The target is a DUF2283 domain-containing protein, and the binder is a nanobody, a small single-domain antibody.

Target sequence: MNSVRITYDSEGDTLYISFGQPRGGTGYQISDQILLRLEPAGCVPVGLTIFNFLHHINSGQGIELDDVDDDLATALASKPVSQFLRVRKHNGKLAAYLREPSLREAVST

Starting nanobody, with residues numbered sequentially along the chain: QVQLVESGGGLVQPGRSLRLSCAASGYDDDFFYMAWYRQAPGKQRELVASIVDWAIKNYADSVKGRFTISRDNGKNTVYLQMNSLKPEDTAVYYCNVDVDEYWGQGTQVTVSS

Backbone model:
Amino acid sequence: MNSVRITYDSEGDTLYISFGQPRGGTGYQISDQILLRLEPAGCVPVGLTIFNFLHHINSGQGIELDDVDDDLATALASKPVSQFLRVRKHNGKLAAYLREPSLREAVST
Amino acid sequence: QVQLVESGGGLVQPGRSLRLSCAASGYDDDFFYMAWYRQAPGKQRELVASIVDWAIKNYADSVKGRFTISRDNGKNTVYLQMNSLKPEDTAVYYCNVDVDEYWGQGTQVTVSS
């Protein structure tokens, strides 16, 4: 059973998403705006942090990703992460798009 | 509008092969994620094979060693080569792009004596 917990820090405009039970993980800053946390030995996501959240979701612009290796790519294509990020490839570069309806509702309540 | 069109399904005997194709139109971008799913009558749709960032391939245990996912160079077309087909592979096969976002209408594969 996969639970998702979402916490929004309005002072910092930062969205925190946790996948499943709280557990340790390694954080990978795949852009200035996105931190993806994985279990230490694999590609299983445990958390996602989105900085400047309202700014980026209101713009609707793609967030260019950096330093995405095979484990990070696998995690980005996983069911938990893909519910919140849609990834496309433009001219050889990866970009993430925030999936608006679910995320915008999370901060409005 | 994005459209996905599957082809290559049919009726074949056990032990034979089929090659499925999924052609995407209405997009200018490269897809990050492409996959094949299947659904047998009365069962839930299940992942068969996926390809991420044009190289990372994953397969359901039931098809490993028999099925191969690939894509055309420079085209938004994904293939599923299905070898050593078994009656248990009978299902409608669906193409998926952008994890659960775009789906084809499906192509029937029937493996029967």

Every structure and every outcome described here is computed; none has been measured at the bench.

### Round 1: E101D

The first mutation, E101D, scores level with the starting design, which therefore remains the working design. Residue 101 lies in CDR3, the third of the nanobody's three binding loops. In the starting design, the binder's Glu101 forms salt bridges with two target residues, Arg86 and Arg99. Asp101 forms the same two. Aspartate is one carbon shorter than glutamate but carries the same negative charge, and that shared charge probably explains why the swap changes so little next to two arginines.

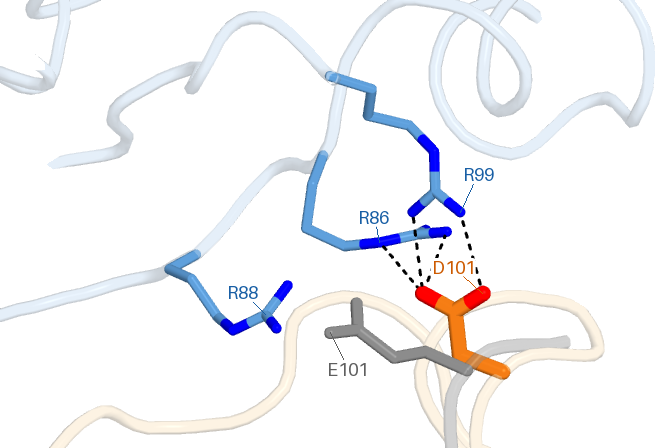
E101D in close-up, with the old side chain in gray, the new one in orange, and the target's Arg86, Arg88 and Arg99 in blue. Only one of the repeated predictions is pictured each time, with dashes for its possible hydrogen bonds; the description keeps to bonds found in a majority of the models.

### Round 2: D30L

With D30L, the design scores above the starting one and becomes the working design. Position 30 is in CDR1, the first binding loop, beside the target's Lys89. Asp30 pairs with Lys89 backbone to backbone and also rests against it. Leu30 keeps the backbone pairing, which does not depend on the side chain, though the extra packing is no longer seen. Nearby, the binder's Phe31 now lies against the target's Arg88. That new contact may contribute to the gain, but it is a modest change, and the contacts alone do not settle the matter.

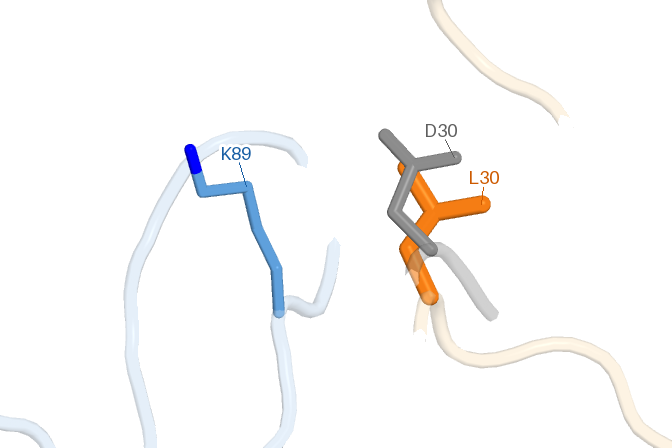
D30L in close-up beside the target's Lys89.

### Round 3: D29S

D29S is tried on the design carrying Leu30, and the two score level, so the working design does not change. Residue 29 is the CDR1 neighbor of Leu30. Asp29 hydrogen-bonds to the target's His90 and Tyr97 and sits against His90. Ser29 gives up those contacts and instead hydrogen-bonds to the target's Arg88, resting against it as well. Serine is small, polar and uncharged, so it can still hydrogen-bond. One set of polar contacts seems to make up for the other.

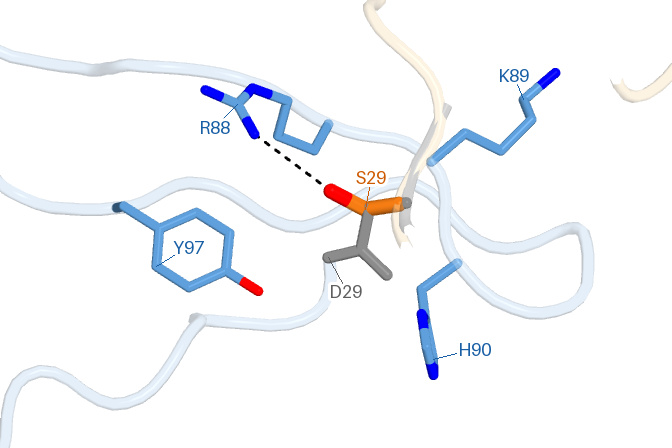
D29S in close-up, with the target's Arg88, Lys89, His90 and Tyr97.

### Round 4: E101D

E101D returns, this time on the design with Leu30, and again it scores level; the working design keeps Glu101. The contacts repeat too: in CDR3, both the old glutamate and the new aspartate form salt bridges with the target's Arg86 and Arg99. The change in CDR1 has not altered what this position appears to need, which is most likely a negative charge within reach of two positive ones.

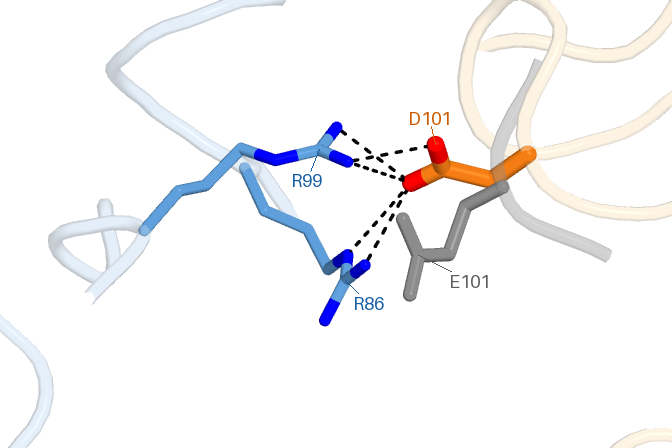
E101D in close-up on the design with Leu30, with the target's Arg86 and Arg99.

### Round 5: D29E, L30W and I56Y

Three mutations arrive together: D29E and L30W in CDR1, and I56Y in CDR2, the second binding loop. Predicted affinity falls far below that of the working design, which is kept. Glu29 still hydrogen-bonds to the target's His90 but loses the bond to Tyr97 that Asp29 makes. Trp30 preserves the backbone pairing with Lys89 and adds side-chain packing there. Ile56 touches the target's Asp70, whereas Tyr56 lies against Thr74. Elsewhere, the binder's Trp54 loses its contact with Lys89. Fitting larger side chains into an already formed interface may be the difficulty, but the round cannot say which mutation does the harm.

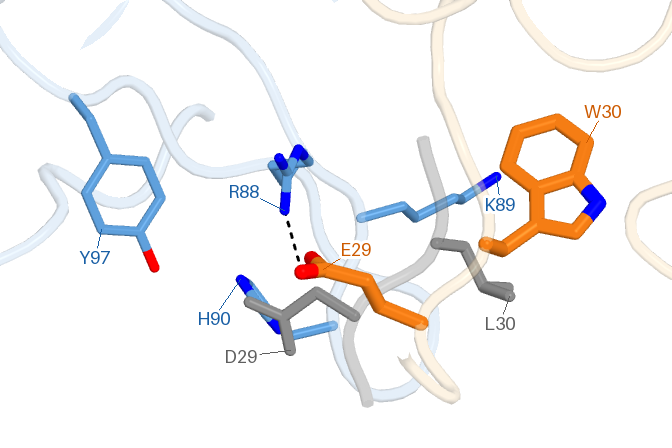
D29E and L30W in close-up, with the target's Arg88, Lys89, His90 and Tyr97.

### Round 6: D98T

D98T scores far below the working design, so Asp98 stays. This CDR3 residue faces the target's Arg86 and Arg88, forming salt bridges with both and packing against them. Thr98 retains only a hydrogen bond to Arg88, and the neighboring Val99 of the binder loses its contact with the target's Ala77. Threonine is polar but has no charge, so it cannot form a salt bridge with either arginine. That is the likeliest reason for the large drop.

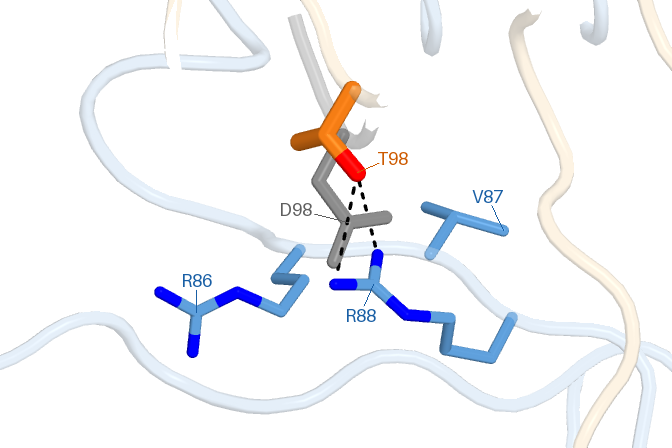
D98T in close-up, with the target's Arg86, Val87 and Arg88.

### Round 7: D29S, V52I and E101D

This round combines D29S in CDR1, V52I in CDR2 and E101D in CDR3. The combination scores above the working design and replaces it. Ser29 hydrogen-bonds to the target's Arg88 and rests against both Arg88 and His90, while the binder's Tyr27 gives up its own contacts with Arg88. Ile52 touches the target's Ala73 and Ala77, just as Val52 does. Asp101 keeps the salt bridges to Arg86 and Arg99. D29S and E101D each score level when tried alone, so V52I is a natural suspect: isoleucine is slightly larger and greasier than valine, which could suit two alanines. Still, V52I is never tested by itself, and the gain may belong to the combination.

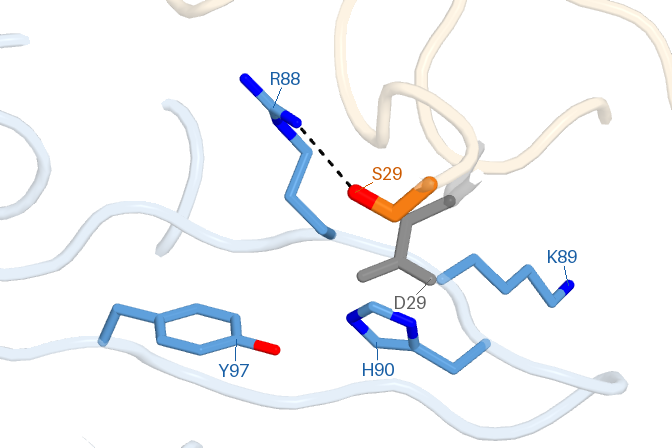
D29S in close-up, with the target's Arg88, Lys89, His90 and Tyr97.

### Round 8: D98W

Position 98 is tested again, now with D98W, and predicted affinity decreases by a large margin. The working design keeps its aspartate. Asp98 forms salt bridges with the target's Arg86 and Arg88. Trp98 covers more surface, touching Arg86, Val87 and Arg88, but has no charge to offer. The binder's Tyr27 regains packing on Arg88, while Phe31 loses its contact there and Val99 loses Ala77. As with threonine, the missing negative charge is the probable cause; extra packing does not appear to compensate for it.

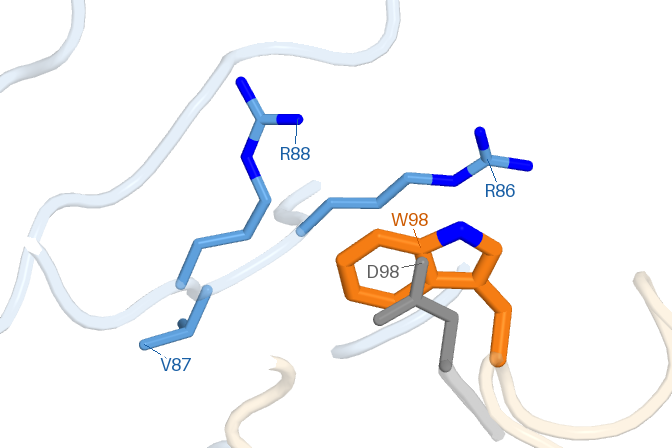
D98W in close-up, with the target's Arg86, Val87 and Arg88.

### Round 9: L30I

L30I scores below the working design, and Leu30 is retained. Leucine and isoleucine are both greasy and have the same number of atoms; they differ in where the side chain branches. At this CDR1 position, both keep the backbone pairing with the target's Lys89, and both pack against that residue. The listed contacts are identical, so they do not explain the drop. A subtle difference in shape is possible, but nothing here demonstrates it.

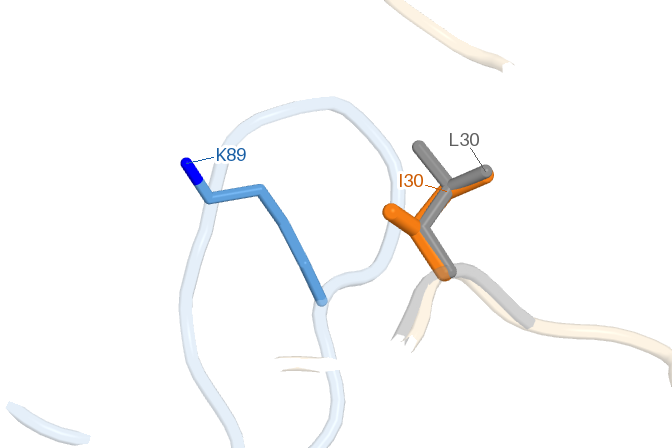
L30I in close-up beside the target's Lys89.

### Round 10: D53N

D53N, in CDR2, scores above the working design and is carried forward. Asp53 forms a salt bridge with the target's Lys89. Asn53, similar in size but uncharged, cannot do so, and rests against the target's Ala73 instead. Several other contacts also disappear: Ser29 with His90, the side-chain packing of Leu30 on Lys89, and Phe32 with Ala77. A list with so many losses does not account for a gain. It does show that a salt bridge in a model is no guarantee of a better score.

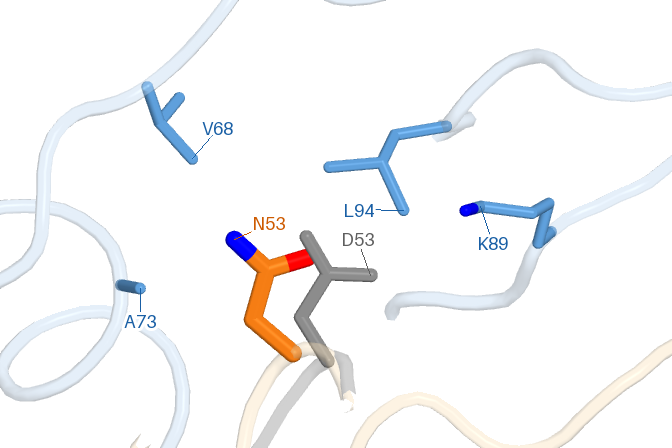
D53N in close-up, with the target's Val68, Ala73, Lys89 and Leu94.

### Round 11: Y33M, I52F and I56R

The next set is Y33M in CDR1 with I52F and I56R in CDR2. Predicted affinity falls far below the working design, which stands. Before the change, Tyr33 makes only marginal contact with the target's Ala77, Ile52 rests on Ala73 and Ala77, and Ile56 touches Asp70. Afterwards, the model is too uncertain for any of the three new contacts to be read. Arg56 might have been expected to attract the negatively charged Asp70, yet no such pairing can be claimed. Nor can the loss be assigned to one mutation.

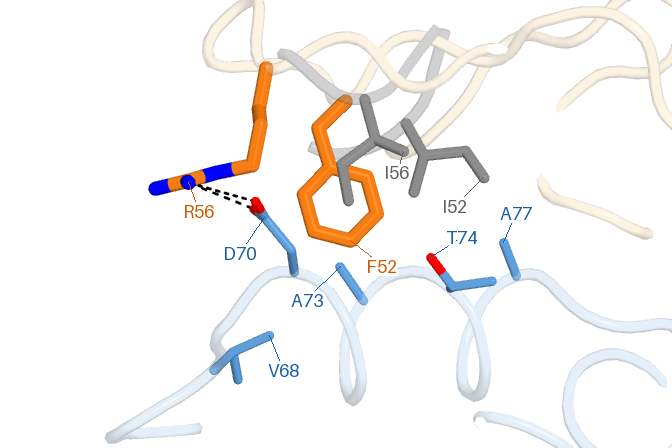
I52F and I56R in close-up, with the target's Val68, Asp70, Ala73, Thr74 and Ala77.

### Round 12: F32L

F32L scores far below the working design, so Phe32 remains. This CDR1 residue reaches into a greasy patch of the target, touching Ala73, Leu76, Val87 and Leu94. Leu32 still meets Leu76, Val87 and Leu94 but loses Ala73. Leucine is hydrophobic too, so greasiness alone does not seem to be enough. The likely shortfall is size: without the aromatic ring, the side chain fills less of the patch.

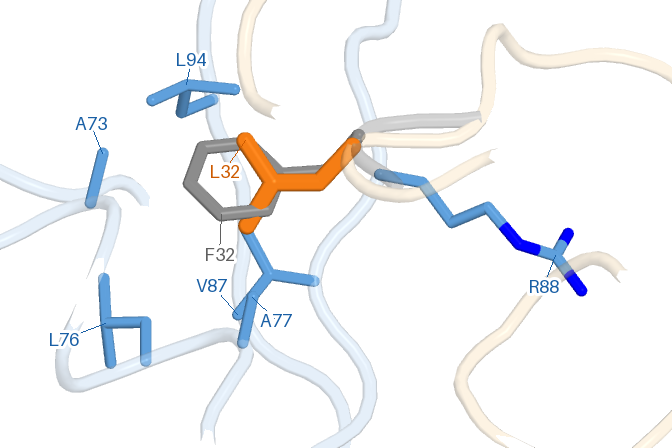
F32L in close-up, with the target's Ala73, Leu76, Ala77, Val87, Arg88 and Leu94.

### Round 13: L30R, F31T and I56L

Here L30R and F31T change neighboring CDR1 residues, while I56L changes CDR2. The trio scores far below the working design and is not carried forward. In the working design, Leu30 pairs with the target's Lys89 through its backbone, Phe31 rests on Arg88, and Ile56 touches Asp70. The new model does not place the changed residues reliably enough to compare contacts. Arg30 does bring a positive charge close to Lys89 and Arg88, which could be unfavorable, but the three mutations are not separated.

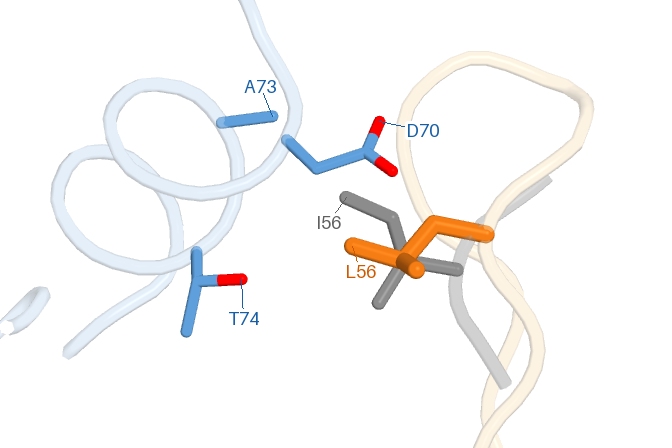
I56L in close-up, with the target's Asp70, Ala73 and Thr74.

### Round 14: D101E

D101E reverses the earlier CDR3 change, and the result scores level with the working design, which keeps Asp101. Glu101 and Asp101 both form salt bridges with the target's Arg86 and Arg99. The swap has now been made in both directions with little effect, which fits the idea that charge matters more here than the length of the side chain.

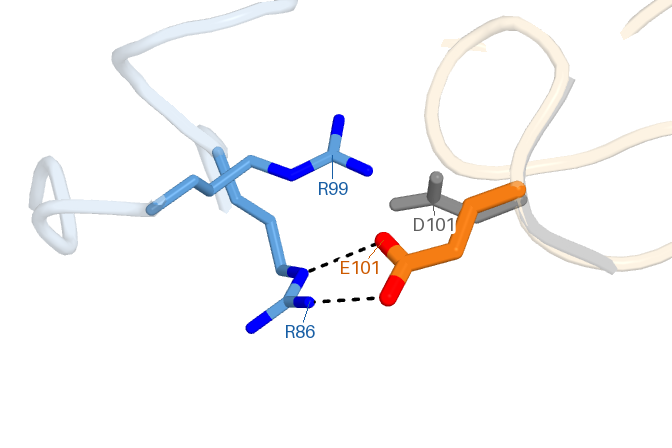
D101E in close-up, with the target's Arg86 and Arg99.

### Round 15: L30I, F31V and F32Y

Three consecutive CDR1 residues change at once: L30I, F31V and F32Y. Predicted affinity drops far below the working design, which is unchanged. Many contacts survive. Ile30 keeps the backbone pairing with the target's Lys89, and Val31 still rests on Arg88. Tyr32 retains the greasy contacts of Phe32, adds Ala77, and its side chain hydrogen-bonds to the backbone of Ala73. Against this, Ser29 loses its hydrogen bond to Arg88, and the binder's Ile52 and Asn53 both lose Ala73. L30I also scores below on its own, in an earlier background, so it may contribute; the shares of the other two are unknown.

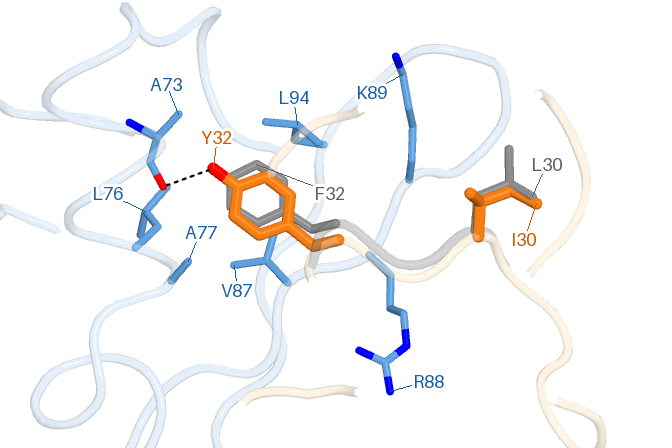
L30I and F32Y in close-up, with the target's Ala73, Leu76, Ala77, Val87, Arg88, Lys89 and Leu94.

### Round 16: F32I, D98E and D101E

F32I in CDR1 joins D98E and D101E in CDR3. Together they score far below the working design, and none is kept. Ile32 touches the target's Val87 and Arg88 but loses Ala73, Leu76 and Leu94. Glu98 keeps a salt bridge with Arg88, not with Arg86, although its backbone now hydrogen-bonds to Arg86. Glu101 holds both of its usual salt bridges. D101E scores level alone, so suspicion falls on the other two, particularly the smaller, non-aromatic side chain at 32. This round does not separate them.

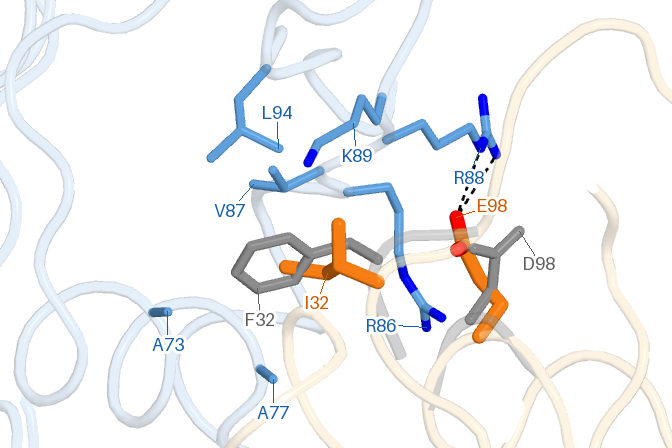
F32I and D98E in close-up, with the target's Ala73, Ala77, Arg86, Val87, Arg88, Lys89 and Leu94.

### Round 17: F32D

F32D scores far below the working design, and Phe32 stays once more. The phenylalanine sits among the target's Ala73, Leu76, Val87 and Leu94. With Asp32, the model is too unsure of itself to give a dependable set of contacts. The chemistry still suggests a reason: aspartate is small and charged, a poor match for a patch lined with greasy side chains.

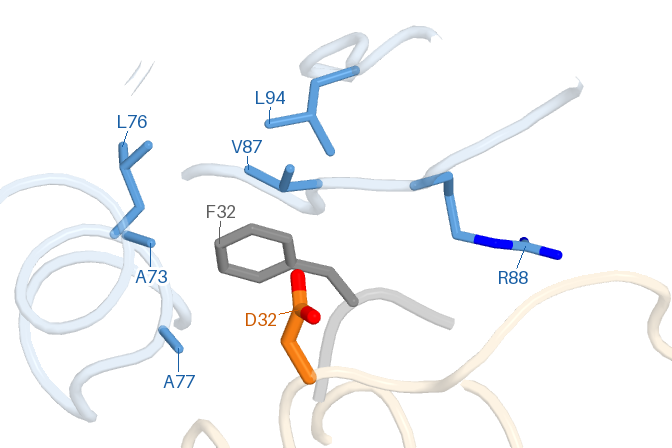
F32D in close-up, with the target's Ala73, Leu76, Ala77, Val87, Arg88 and Leu94.

### Round 18: L30F

L30F scores below the working design, so Leu30 is retained. Phe30, like Leu30, pairs with the target's Lys89 through the backbone, and no other contact is seen to change. The list therefore offers no explanation. Phenylalanine is bulkier than leucine, and this spot may not accommodate it as well, but that is only a guess.

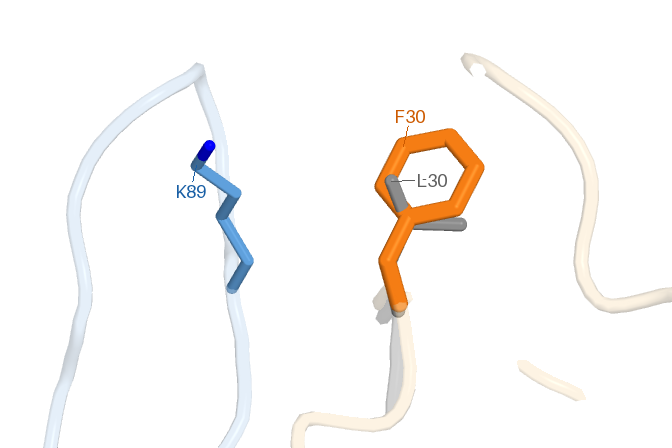
L30F in close-up beside the target's Lys89.

### The final design

The best design overall is the one reached with D53N. It differs from the start by D29S, D30L, V52I, D53N and E101D, and it scores far above the starting nanobody.

Final nanobody: QVQLVESGGGLVQPGRSLRLSCAASGYDSLFFYMAWYRQAPGKQRELVASIINWAIKNYADSVKGRFTISRDNGKNTVYLQMNSLKPEDTAVYYCNVDVDDYWGQGTQVTVSS

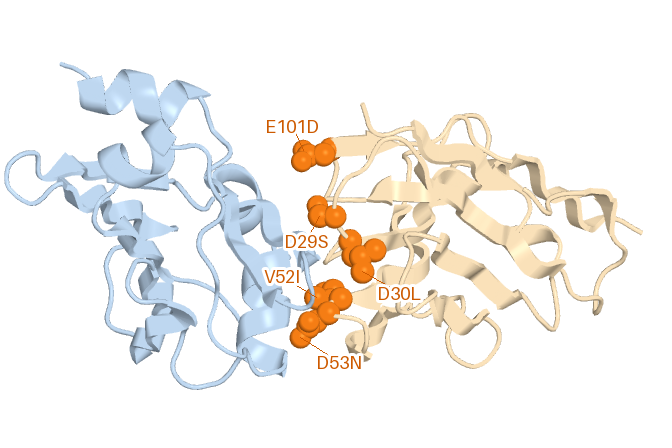
The whole final complex, with the target in pale blue, the binder in pale orange, and the side chains that differ from the start shown as orange spheres.

### What this target wants from a binder

The predictions favor a binder that combines a greasy anchor with well-placed negative charges. The anchor is Phe32, set among the target's Ala73, Leu76, Val87 and Leu94. Leucine and aspartate each score far below it, and isoleucine and tyrosine appear only in losing combinations. A large, aromatic, uncharged side chain is the safest choice, with phenylalanine the best tested.

In CDR3, Asp98 faces Arg86 and Arg88. Losing its charge is costly, whether to threonine or to tryptophan; glutamate there remains unresolved. Position 101, near Arg86 and Arg99, accepts aspartate or glutamate equally. Asp100 forms a salt bridge with Lys79 and is worth keeping, although it is never tested.

Negative charge is not favored everywhere, however. Beside Lys89, replacing Asp30 with leucine and Asp53 with asparagine both raise the score. Position 30 prefers leucine to aspartate, isoleucine or phenylalanine, for reasons the contacts leave open. Position 29 tolerates aspartate or serine, both able to hydrogen-bond.

In CDR2, Ile52 lies against Ala73 and Ala77, and Ile56 against Asp70. Small-to-medium greasy residues are a sensible default at both, but the evidence comes only from combined mutations. The same caution applies to Phe31 on Arg88.

What to avoid, then, is removing the charge at 98, shrinking or charging the side chain at 32, and assuming that more contacts or more salt bridges will always mean a better predicted binder.